Designing a nanobody against RuvC

Target, the bacterial crossover junction endodeoxyribonuclease RuvC: MKALGVDPGSVVTGYGVVEGAGQKLTHVTSGFLKVGNRPSFPERLGAIYQGLSKIIREYTPEVMAIESLFFSKNVKSAILLGHARGVAILAGVNAGLEVYEYSPLEIKQSVVGYGRADKGQVQEMIRILLSLRETPESNMADALAVAVCHLNTAGSIARIERKESGYRL

Starting binder, a 114-residue nanobody: QVQLVETGGGLVQPGGSLRLSCTASGFTFSLNFMTWYRQAPGKQRELVAVIQTDPSVANYTDSVRGRFTISRDNTKNMVYLQMNSLKPEDTAVYYCNVWGSGSWGQGTQVTVSS

A model of the two together, with the target as the first chain:
């Protein structure tokens, strides 16, 4: 199964495609869409949509995994993130992907083995699991982490107790 | 219930070698990735190595690459860590873990001191 992980953001949106087949995790691609320099917010949303649609066409993932919105102390930031997230989900839906969401806690538990892991621990595990030469950029690491979380939860690579986590949108 | 028992720790001089073992039970061992972590006093646990269900697929943190070797025996439900060229910085409690599991054993102490 190929999973597209997305870390949505109105300035930078991270993406990662990971394949889990049999006994192996394989990095397919990762990067980010730097859209913050666009003249308007609607144009940023358009750039997110077009960028993710291009990645889906090129790499043909079967599912999209995205981090759930859990907390924001800043209402304006939460609204902007919600718009970017909605556009990312729409790109997946329009391409025929099933879309799953995972909490930050579920992602950390799945990737590192405990929910209180810090970002550096998640990034290092992602680097090691996917045989990356360098620690990936934060947005890419988060996108790869949610993709790996989905592959683990869907039972594509691991067979310990199946979590009841992961929410089909 | 996942149970993990680490053995093989001890006191060794710099440049020495140790082989750690982990006996695993309570899950289908051959279908799970296995990891080694370590924790020095006053520090967070840190990843050392991961081995996938295919025993030929193993990866290491930079600080141990080339010195440590993770391996597994699916017939005995065992995971191993061969530690060569040990340094004082390798002093820690070592834990094995099932990747993505929240279950931890007691660990085994490794002390590298002259």
């Amino acid at each position: 199964m190929k999973a597209l992980g997305v870390d949505p953001g109105s300035v930078v949106t991270g993406y990662g495609v990971v394949e889990g087949a049999g006994q192996k995790l394989t990095h397919v691609t990762s990067g980010f869409l730097k859209v913050g320099n666009r003249p308007s917010f609607p144009e940023r949303l358009g750039a997110i949509y077009q960028g993710l649609s291009k990645i889906i066409r090129e790499y043909t993932p079967e599912v999209m995994a995205i981090e759930s919105l859990f907390f924001s102390k800043n209402v304006k930031s939460a609204i902007l993130l919600g718009h970017a997230r909605g556009v990312a989900i729409l790109a997946g839906v329009n391409a025929g992907l099933e879309v799953y969401e995972y909490s930050p806690l579920e992602i950390k538990q799945s990737v590192v083995g405990y929910g209180r892991a810090d970002k550096g621990q998640v990034q290092e595990m992602i680097r090691i699991l996917l045989s990356l030469r360098e620690t990936p950029e934060s947005n890419m690491a988060d996108a790869l982490a949610v993709a790996v979380c989905h592959l683990n939860t869907a039972g594509s690579i691991a067979r310990i107790e199946r979590k009841e986590s992961g929410y089909r949108l | 219930q996942v149970q993990l028992v680490e053995t093989g720790g001890g006191l060794v001089q710099p440049g020495g070698s140790l082989r750690l073992s982990c006996t695993a039970s309570g899950f289908t061992f051959s279908l799970n990735f296995m990891t080694w972590y370590r924790q020095a006093p006053g520090k967070q646990r840190e990843l050392v190595a991961v081995i996938q269900t295919d025993p030929s697929v193993a990866n290491y943190t930079d600080s141990v690459r080339g010195r440590f070797t993770i391996s597994r025996d699916n017939t005995k439900n065992m995971v191993y860590l061969q530690m060569n060229s040990l340094k004082p910085e390798d002093t820690a409690v070592y834990y094995c873990n099932v990747w993505g599991s929240g279950s931890w054993g007691q660990g085994t102490q490794v002390t590298v001191s002259s």

The site combines a largely hydrophobic helical surface (target V111, M125, I128, L129 and V148) with a loop and strand at target Q23 to L25, a loop at target G113 and Y114, and a loop near the C-terminus, target I157 to K163. The starting binder meets it with all three CDR loops and several framework residues.

Every structure and outcome here comes from computation, and none from a laboratory measurement. Numbering runs sequentially along each chain rather than following an antibody scheme, and residues belong to the binder unless marked as the target's. Each candidate is built from the current lead and compared with it, beginning with the starting binder.

1. What happens when CDR3 receives S101T and G102L? Prediction: affinity rises. The original serine and glycine only graze the target, whereas T101 rests against target I160 and L102 against target Q109. Elsewhere, the G100 backbone gains a hydrogen bond to target N152 and W104 gains one to the backbone of target G113, while L31 leaves target R159 and W99 loses its packing with target V111. The larger side chains plausibly fill unused space, though neither can be credited alone. Both mutations carry forward into the current lead.

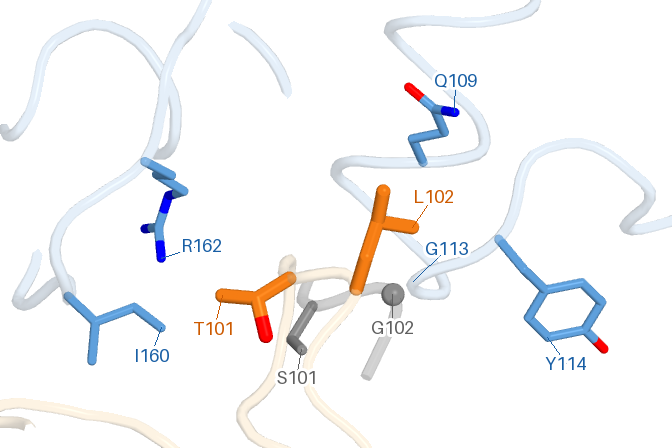
S101T and G102L near target Q109, G113 and I160, with old side chains in gray, new ones in orange and target residues in blue. In every panel, a dashed line is a polar contact in that particular model; the discussion ignores those that don't recur across predictions.

2. How does the binder fare with N32I in CDR1 and N59M in CDR2? Prediction: it scores far below the current lead, and the model cannot place it reliably on the target. In the lead, N32 lies against target R159, while N59 touches target I128 and hydrogen-bonds to both its backbone and target S131. Methionine cannot reproduce that amide's bonding, which may be the cost, but N32I could also be responsible. Both are dropped.

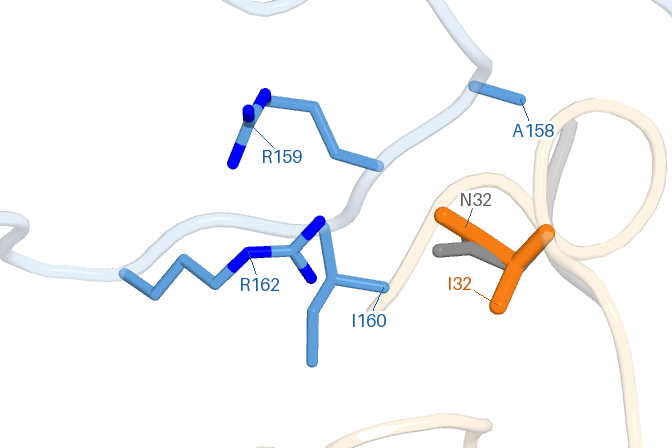
N32I laid onto the earlier design's pose, near target A158, R159 and I160.

3. What follows from G100N and T101I in CDR3? Prediction: affinity is essentially unchanged. N100 trades glycine's backbone hydrogen bond to target N152 for packing against target S110 and a bond to that residue's backbone. I101 meets target I160, as threonine does. V57 and N59 gain packing, but the framework residues Y37 and R45 lose hydrogen bonds to target V112 and Q121, and F33 leaves target K24. The gains and losses may simply cancel, and the current lead stays.

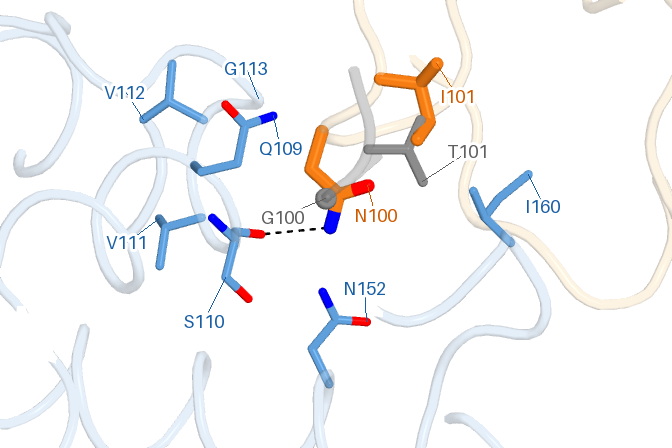
G100N and T101I near target S110, N152 and I160.

4. What does Q52I do in CDR2? Prediction: affinity falls sharply. Q52 lies along target K24 and hydrogen-bonds to the backbones of target L25 and L129, linking two separate stretches of the chain. Isoleucine has no polar group for this job and merely brushes target Q23. F33 also loses contact with target K24, and V50 with target L129. The position appears to need hydrogen bonding despite its hydrophobic neighbors, and Q52 is kept.

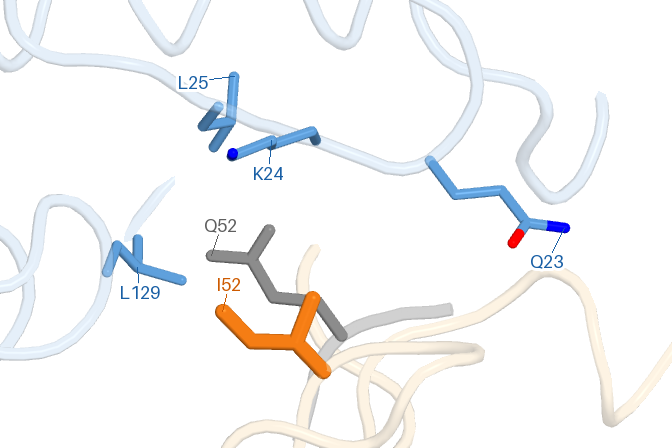
Q52I near target Q23, K24, L25 and L129.

5. What is the effect of L31D and F33L in CDR1? Prediction: the candidate underperforms badly in silico. L31 rests on target A158, but aspartate makes only glancing contact with target Q23 and R159 and forms no salt bridge. The F33 ring spans target Q23, K24, L25 and L129, of which leucine retains only Q23. S103 gains a hydrogen bond to target E161, while V50, V98 and W104 lose contacts. Reduced hydrophobic coverage is a likely cause, although the two mutations cannot be separated. Neither is kept.

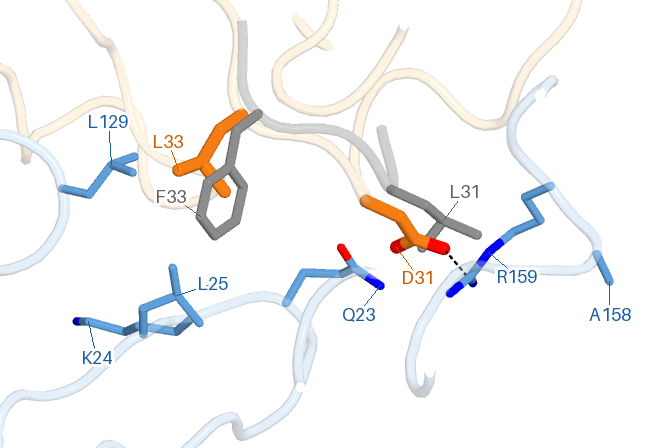
L31D and F33L near target Q23, K24, L25, L129, A158 and R159.

6. How does G100S in CDR3 compare? Prediction: it outperforms the current lead in silico. Glycine reaches target N152 through its backbone, while serine bonds to it with its hydroxyl and also nestles against target S110. F33 gains packing with target I157, and N59 with target S131. A small polar side chain seems to suit this polar spot, enough to outweigh the loss of the Y37 and R45 hydrogen bonds and of V50's contact with target L129. G100S joins the current lead.

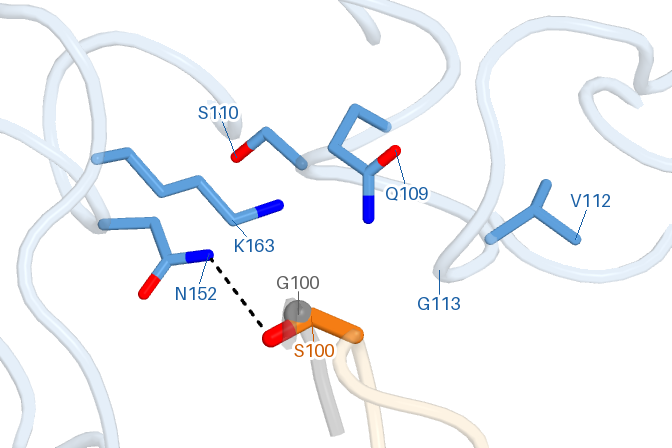
G100S near target S110, N152 and K163.

7. What comes of W99E and L102S in CDR3? Prediction: affinity drops steeply, and no dependable binding arrangement emerges. In the lead, W99 lies among target M125, L129, V148, N152 and I157 and hydrogen-bonds to the backbone of target V111, while L102 covers target G113. Glutamate would put a charge into mostly nonpolar surroundings, and serine would cover less surface than leucine. Either could contribute, and both are discarded.

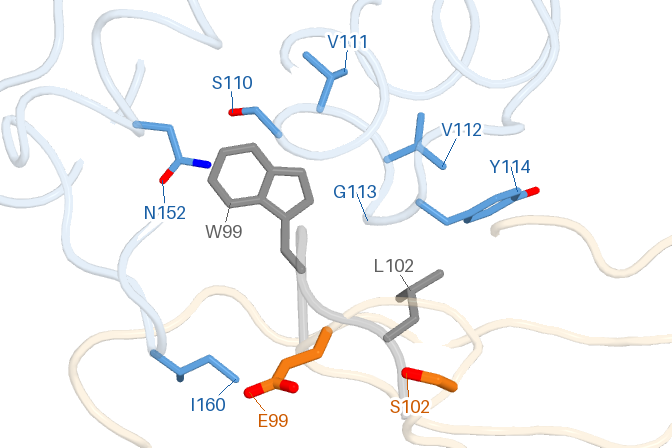
W99E and L102S laid onto the earlier design's pose, near target V111, G113, Y114 and N152.

8. Where do V98P and T101Y in CDR3 leave the design? Prediction: it scores well below the current lead. Both positions still touch target I160, but tyrosine lacks the hydrogen bond that T101 makes to target E161 in the lead. W99 loses target M125, L31 and N59 also lose packing, and D62 comes close to the like-charged target E124. Y37 and R45 gain hydrogen bonds. Proline's rigidity or tyrosine's bulk may disturb how the loop sits, and the pair is not retained.

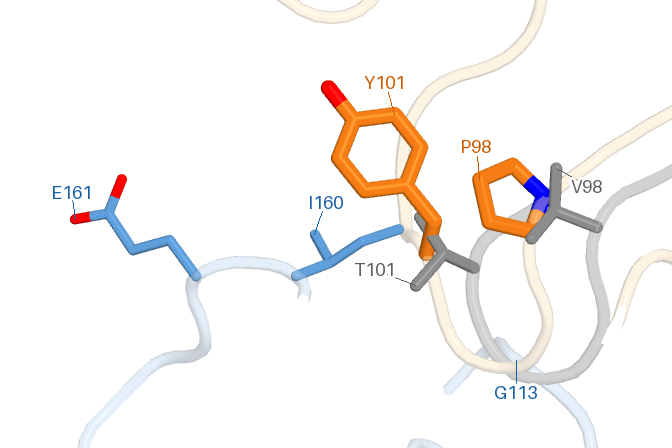
V98P and T101Y near target G113, I160 and E161.

9. What happens with T53N in CDR2? Prediction: the mutation is expected to hurt greatly, leaving the binder's placement uncertain. In the lead, T53 sits against target Q23 and hydrogen-bonds to its backbone. Asparagine can also form hydrogen bonds, so polarity alone is evidently not enough. Its longer side chain may fit poorly against this target loop, though there is no trustworthy structure to confirm that. The current lead stands.

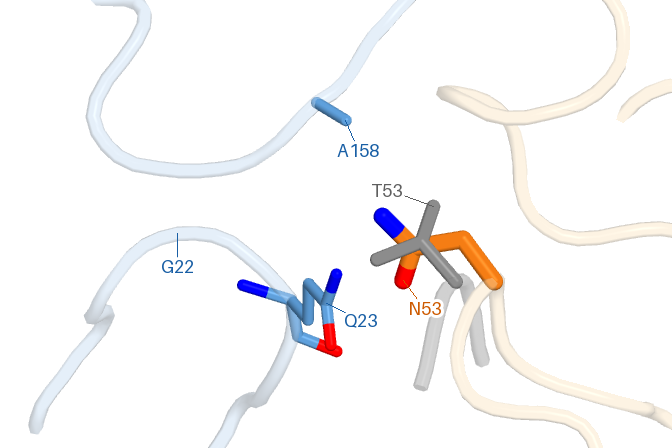
T53N near target G22, Q23 and A158.

10. What difference does V57I make in CDR2? Prediction: affinity falls by a wide margin. Valine and isoleucine both lean on target K24, and no other contact is seen to change. The contacts do not explain why one extra carbon costs so much. V57 stays.

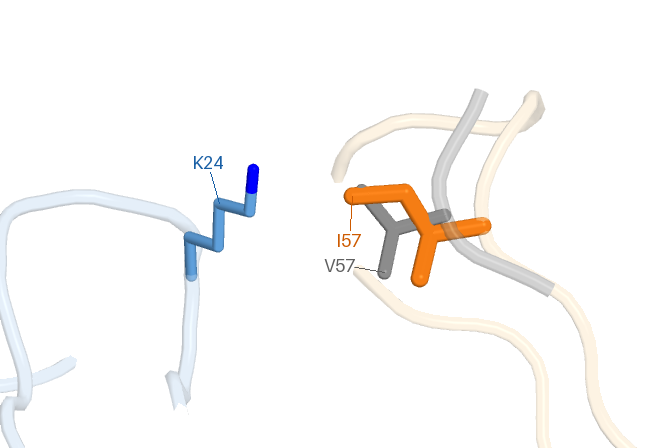
V57I beside target K24.

11. How does the design respond to Q52R in CDR2 and S100G in CDR3? Prediction: it underperforms severely in silico, with no credible model of the complex. Arginine replaces the glutamine that bonds to the backbones of target L25 and L129, and would bring a longer, positive side chain next to target K24. Glycine removes the serine's contacts with target S110 and N152, undoing candidate 6. Since earlier leads dock with G100, Q52R is the stronger suspect, though it is not tested alone. Both are rejected.

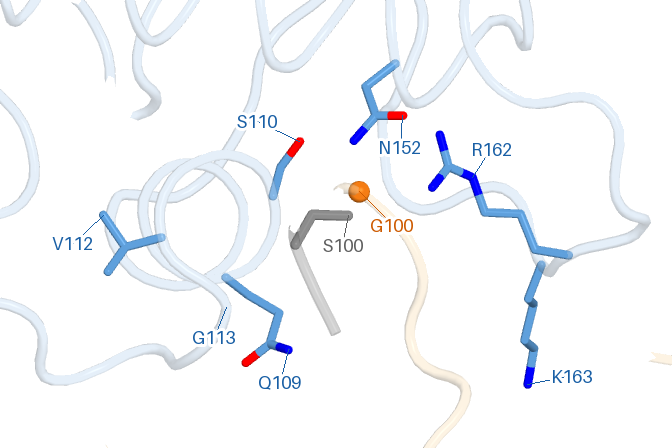
S100G near target S110, N152 and K163.

12. What results from N59L in CDR2 and L102I in CDR3? Prediction: affinity falls heavily, and the model finds no convincing placement. Leucine resembles N59 in size but cannot make its hydrogen bonds to target S131 and the backbone of target I128. Isoleucine branches closer to the backbone than L102, which could alter the fit over target G113. The result echoes candidate 2, but again a second mutation clouds the cause. The current lead is unchanged.

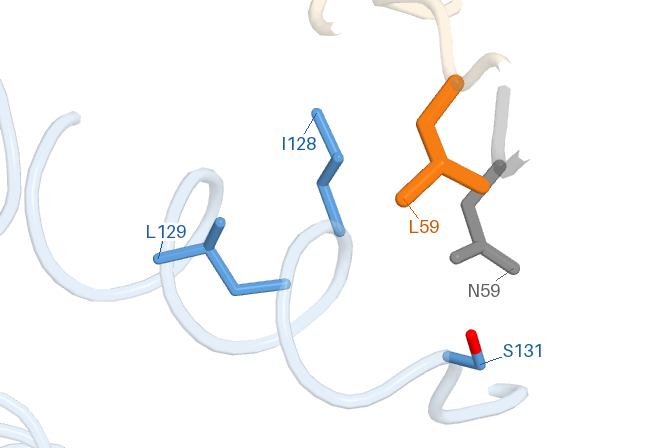
N59L near target I128, L129 and S131.

13. What does W99N do in CDR3? Prediction: the candidate scores far below the current lead and has no reliable docked structure. Asparagine could in principle replace tryptophan's hydrogen bond to the backbone of target V111, but it is too small and polar to cover target M125, L129, V148 and I157. With no added charge and no second mutation involved, the result suggests that the large nonpolar ring is what matters. W99 remains.

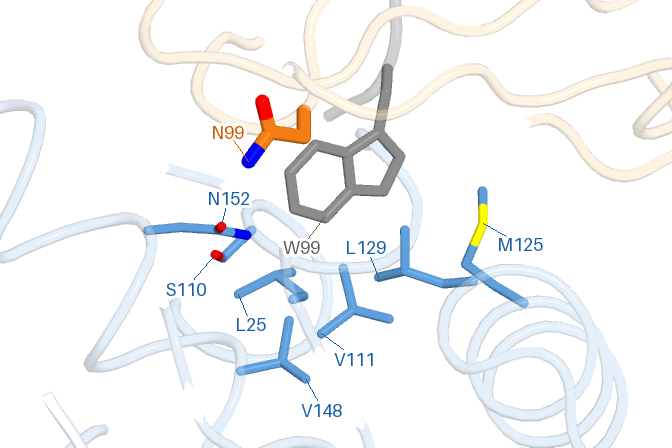
W99N near target V111, M125, L129, V148 and N152.

14. How does L102R in CDR3 fare? Prediction: it is expected to hurt substantially. Arginine gives up leucine's contact with target G113 to lie against target Q109 and hydrogen-bond to it. Y37 and R45 gain bonds to the backbone of target V112 and to target Y114, and W99 reaches target L25, but F33 loses target I157 and N59 loses packing with target S131. Leucine's shape and nonpolar surface may be worth more here than added hydrogen bonds, although the contacts do not account for so large a drop. L102 is retained.

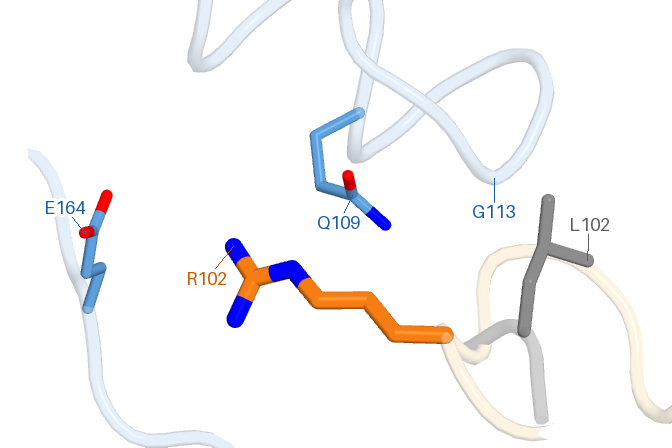
L102R near target Q109, G113 and E164, with the old binder laid onto the new pose.

15. What follows from T53A in CDR2? Prediction: affinity rises. Alanine lacks threonine's hydroxyl, yet it still touches target Q23, and the hydrogen bond now runs from backbone to backbone. In CDR3, S100 exchanges packing against target S110 for a bond to its backbone. Taken with T53N, this suggests that a small side chain at position 53 lets the two main chains meet comfortably. T53A enters the current lead.

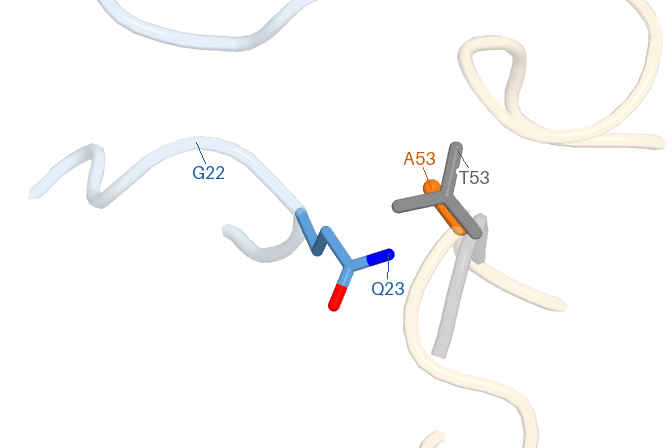
T53A near target G22 and Q23.

16. What happens with L31I in CDR1 and N59L in CDR2? Prediction: the candidate underperforms markedly in silico, and the binder shifts on the target. Position 31 moves from target A158 to target Q23. L59 touches target E124 and I128 but lacks asparagine's hydrogen bonds to target I128 and S131. F33 slides from target Q23 toward target I128, Y37 engages target V112, and F27 and N32 both lose target I160. N59 may help hold the binder in register, though L31I could also drive the shift. Neither mutation is adopted.

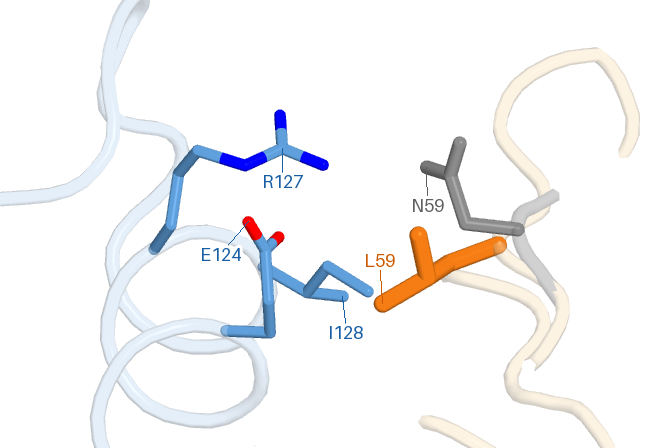
N59L near target E124, R127 and I128, with the old binder laid onto the new pose.

The best design overall is candidate 15, which carries T53A, G100S, S101T and G102L. Its predicted affinity is far above that of the starting binder, and its interface is modelled with confidence.

Final binder: QVQLVETGGGLVQPGGSLRLSCTASGFTFSLNFMTWYRQAPGKQRELVAVIQADPSVANYTDSVRGRFTISRDNTKNMVYLQMNSLKPEDTAVYYCNVWSTLSWGQGTQVTVSS

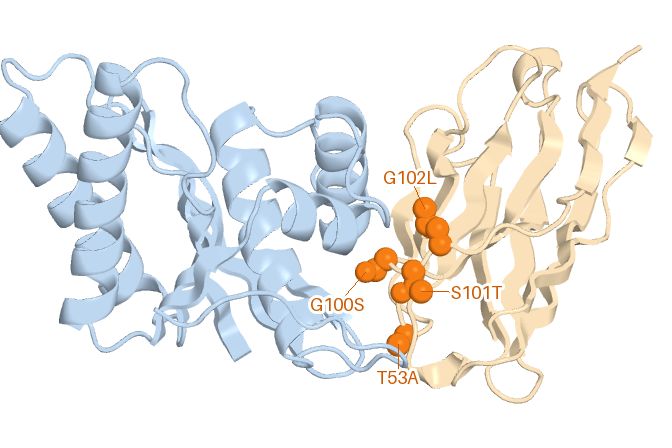
The whole final complex, with the target in pale blue, the binder in pale orange and side chains that differ from the start as orange spheres.

What does this target want from a binder? The predictions favor a hydrophobic core with well-placed hydrogen bonds around it. At the center, they favor the large ring of W99 against target M125, L129, V148 and I157. F33 extends that coverage toward target Q23 to L25, and L47 and V50 cover target I128. Around the core, they favor the neutral amide of Q52 for the backbones of target L25 and L129, a small alanine at 53 beside target Q23, and serine at 100 for target S110 and N152. Threonine at 101 and leucine at 102 help as a pair, with the leucine ending up over target G113 and Y114. N59, bonded to target I128 and S131, also looks worth keeping, although the evidence for it, as for L31 and F33, comes only from paired mutations.

The predictions disfavor smaller polar or charged residues at 99, isoleucine at 52 or 57, asparagine at 53 and arginine at 102. They also caution against chasing hydrogen bonds for their own sake: the bond from Y37 to target V112 disappears in a candidate that improves and returns in several that score far lower.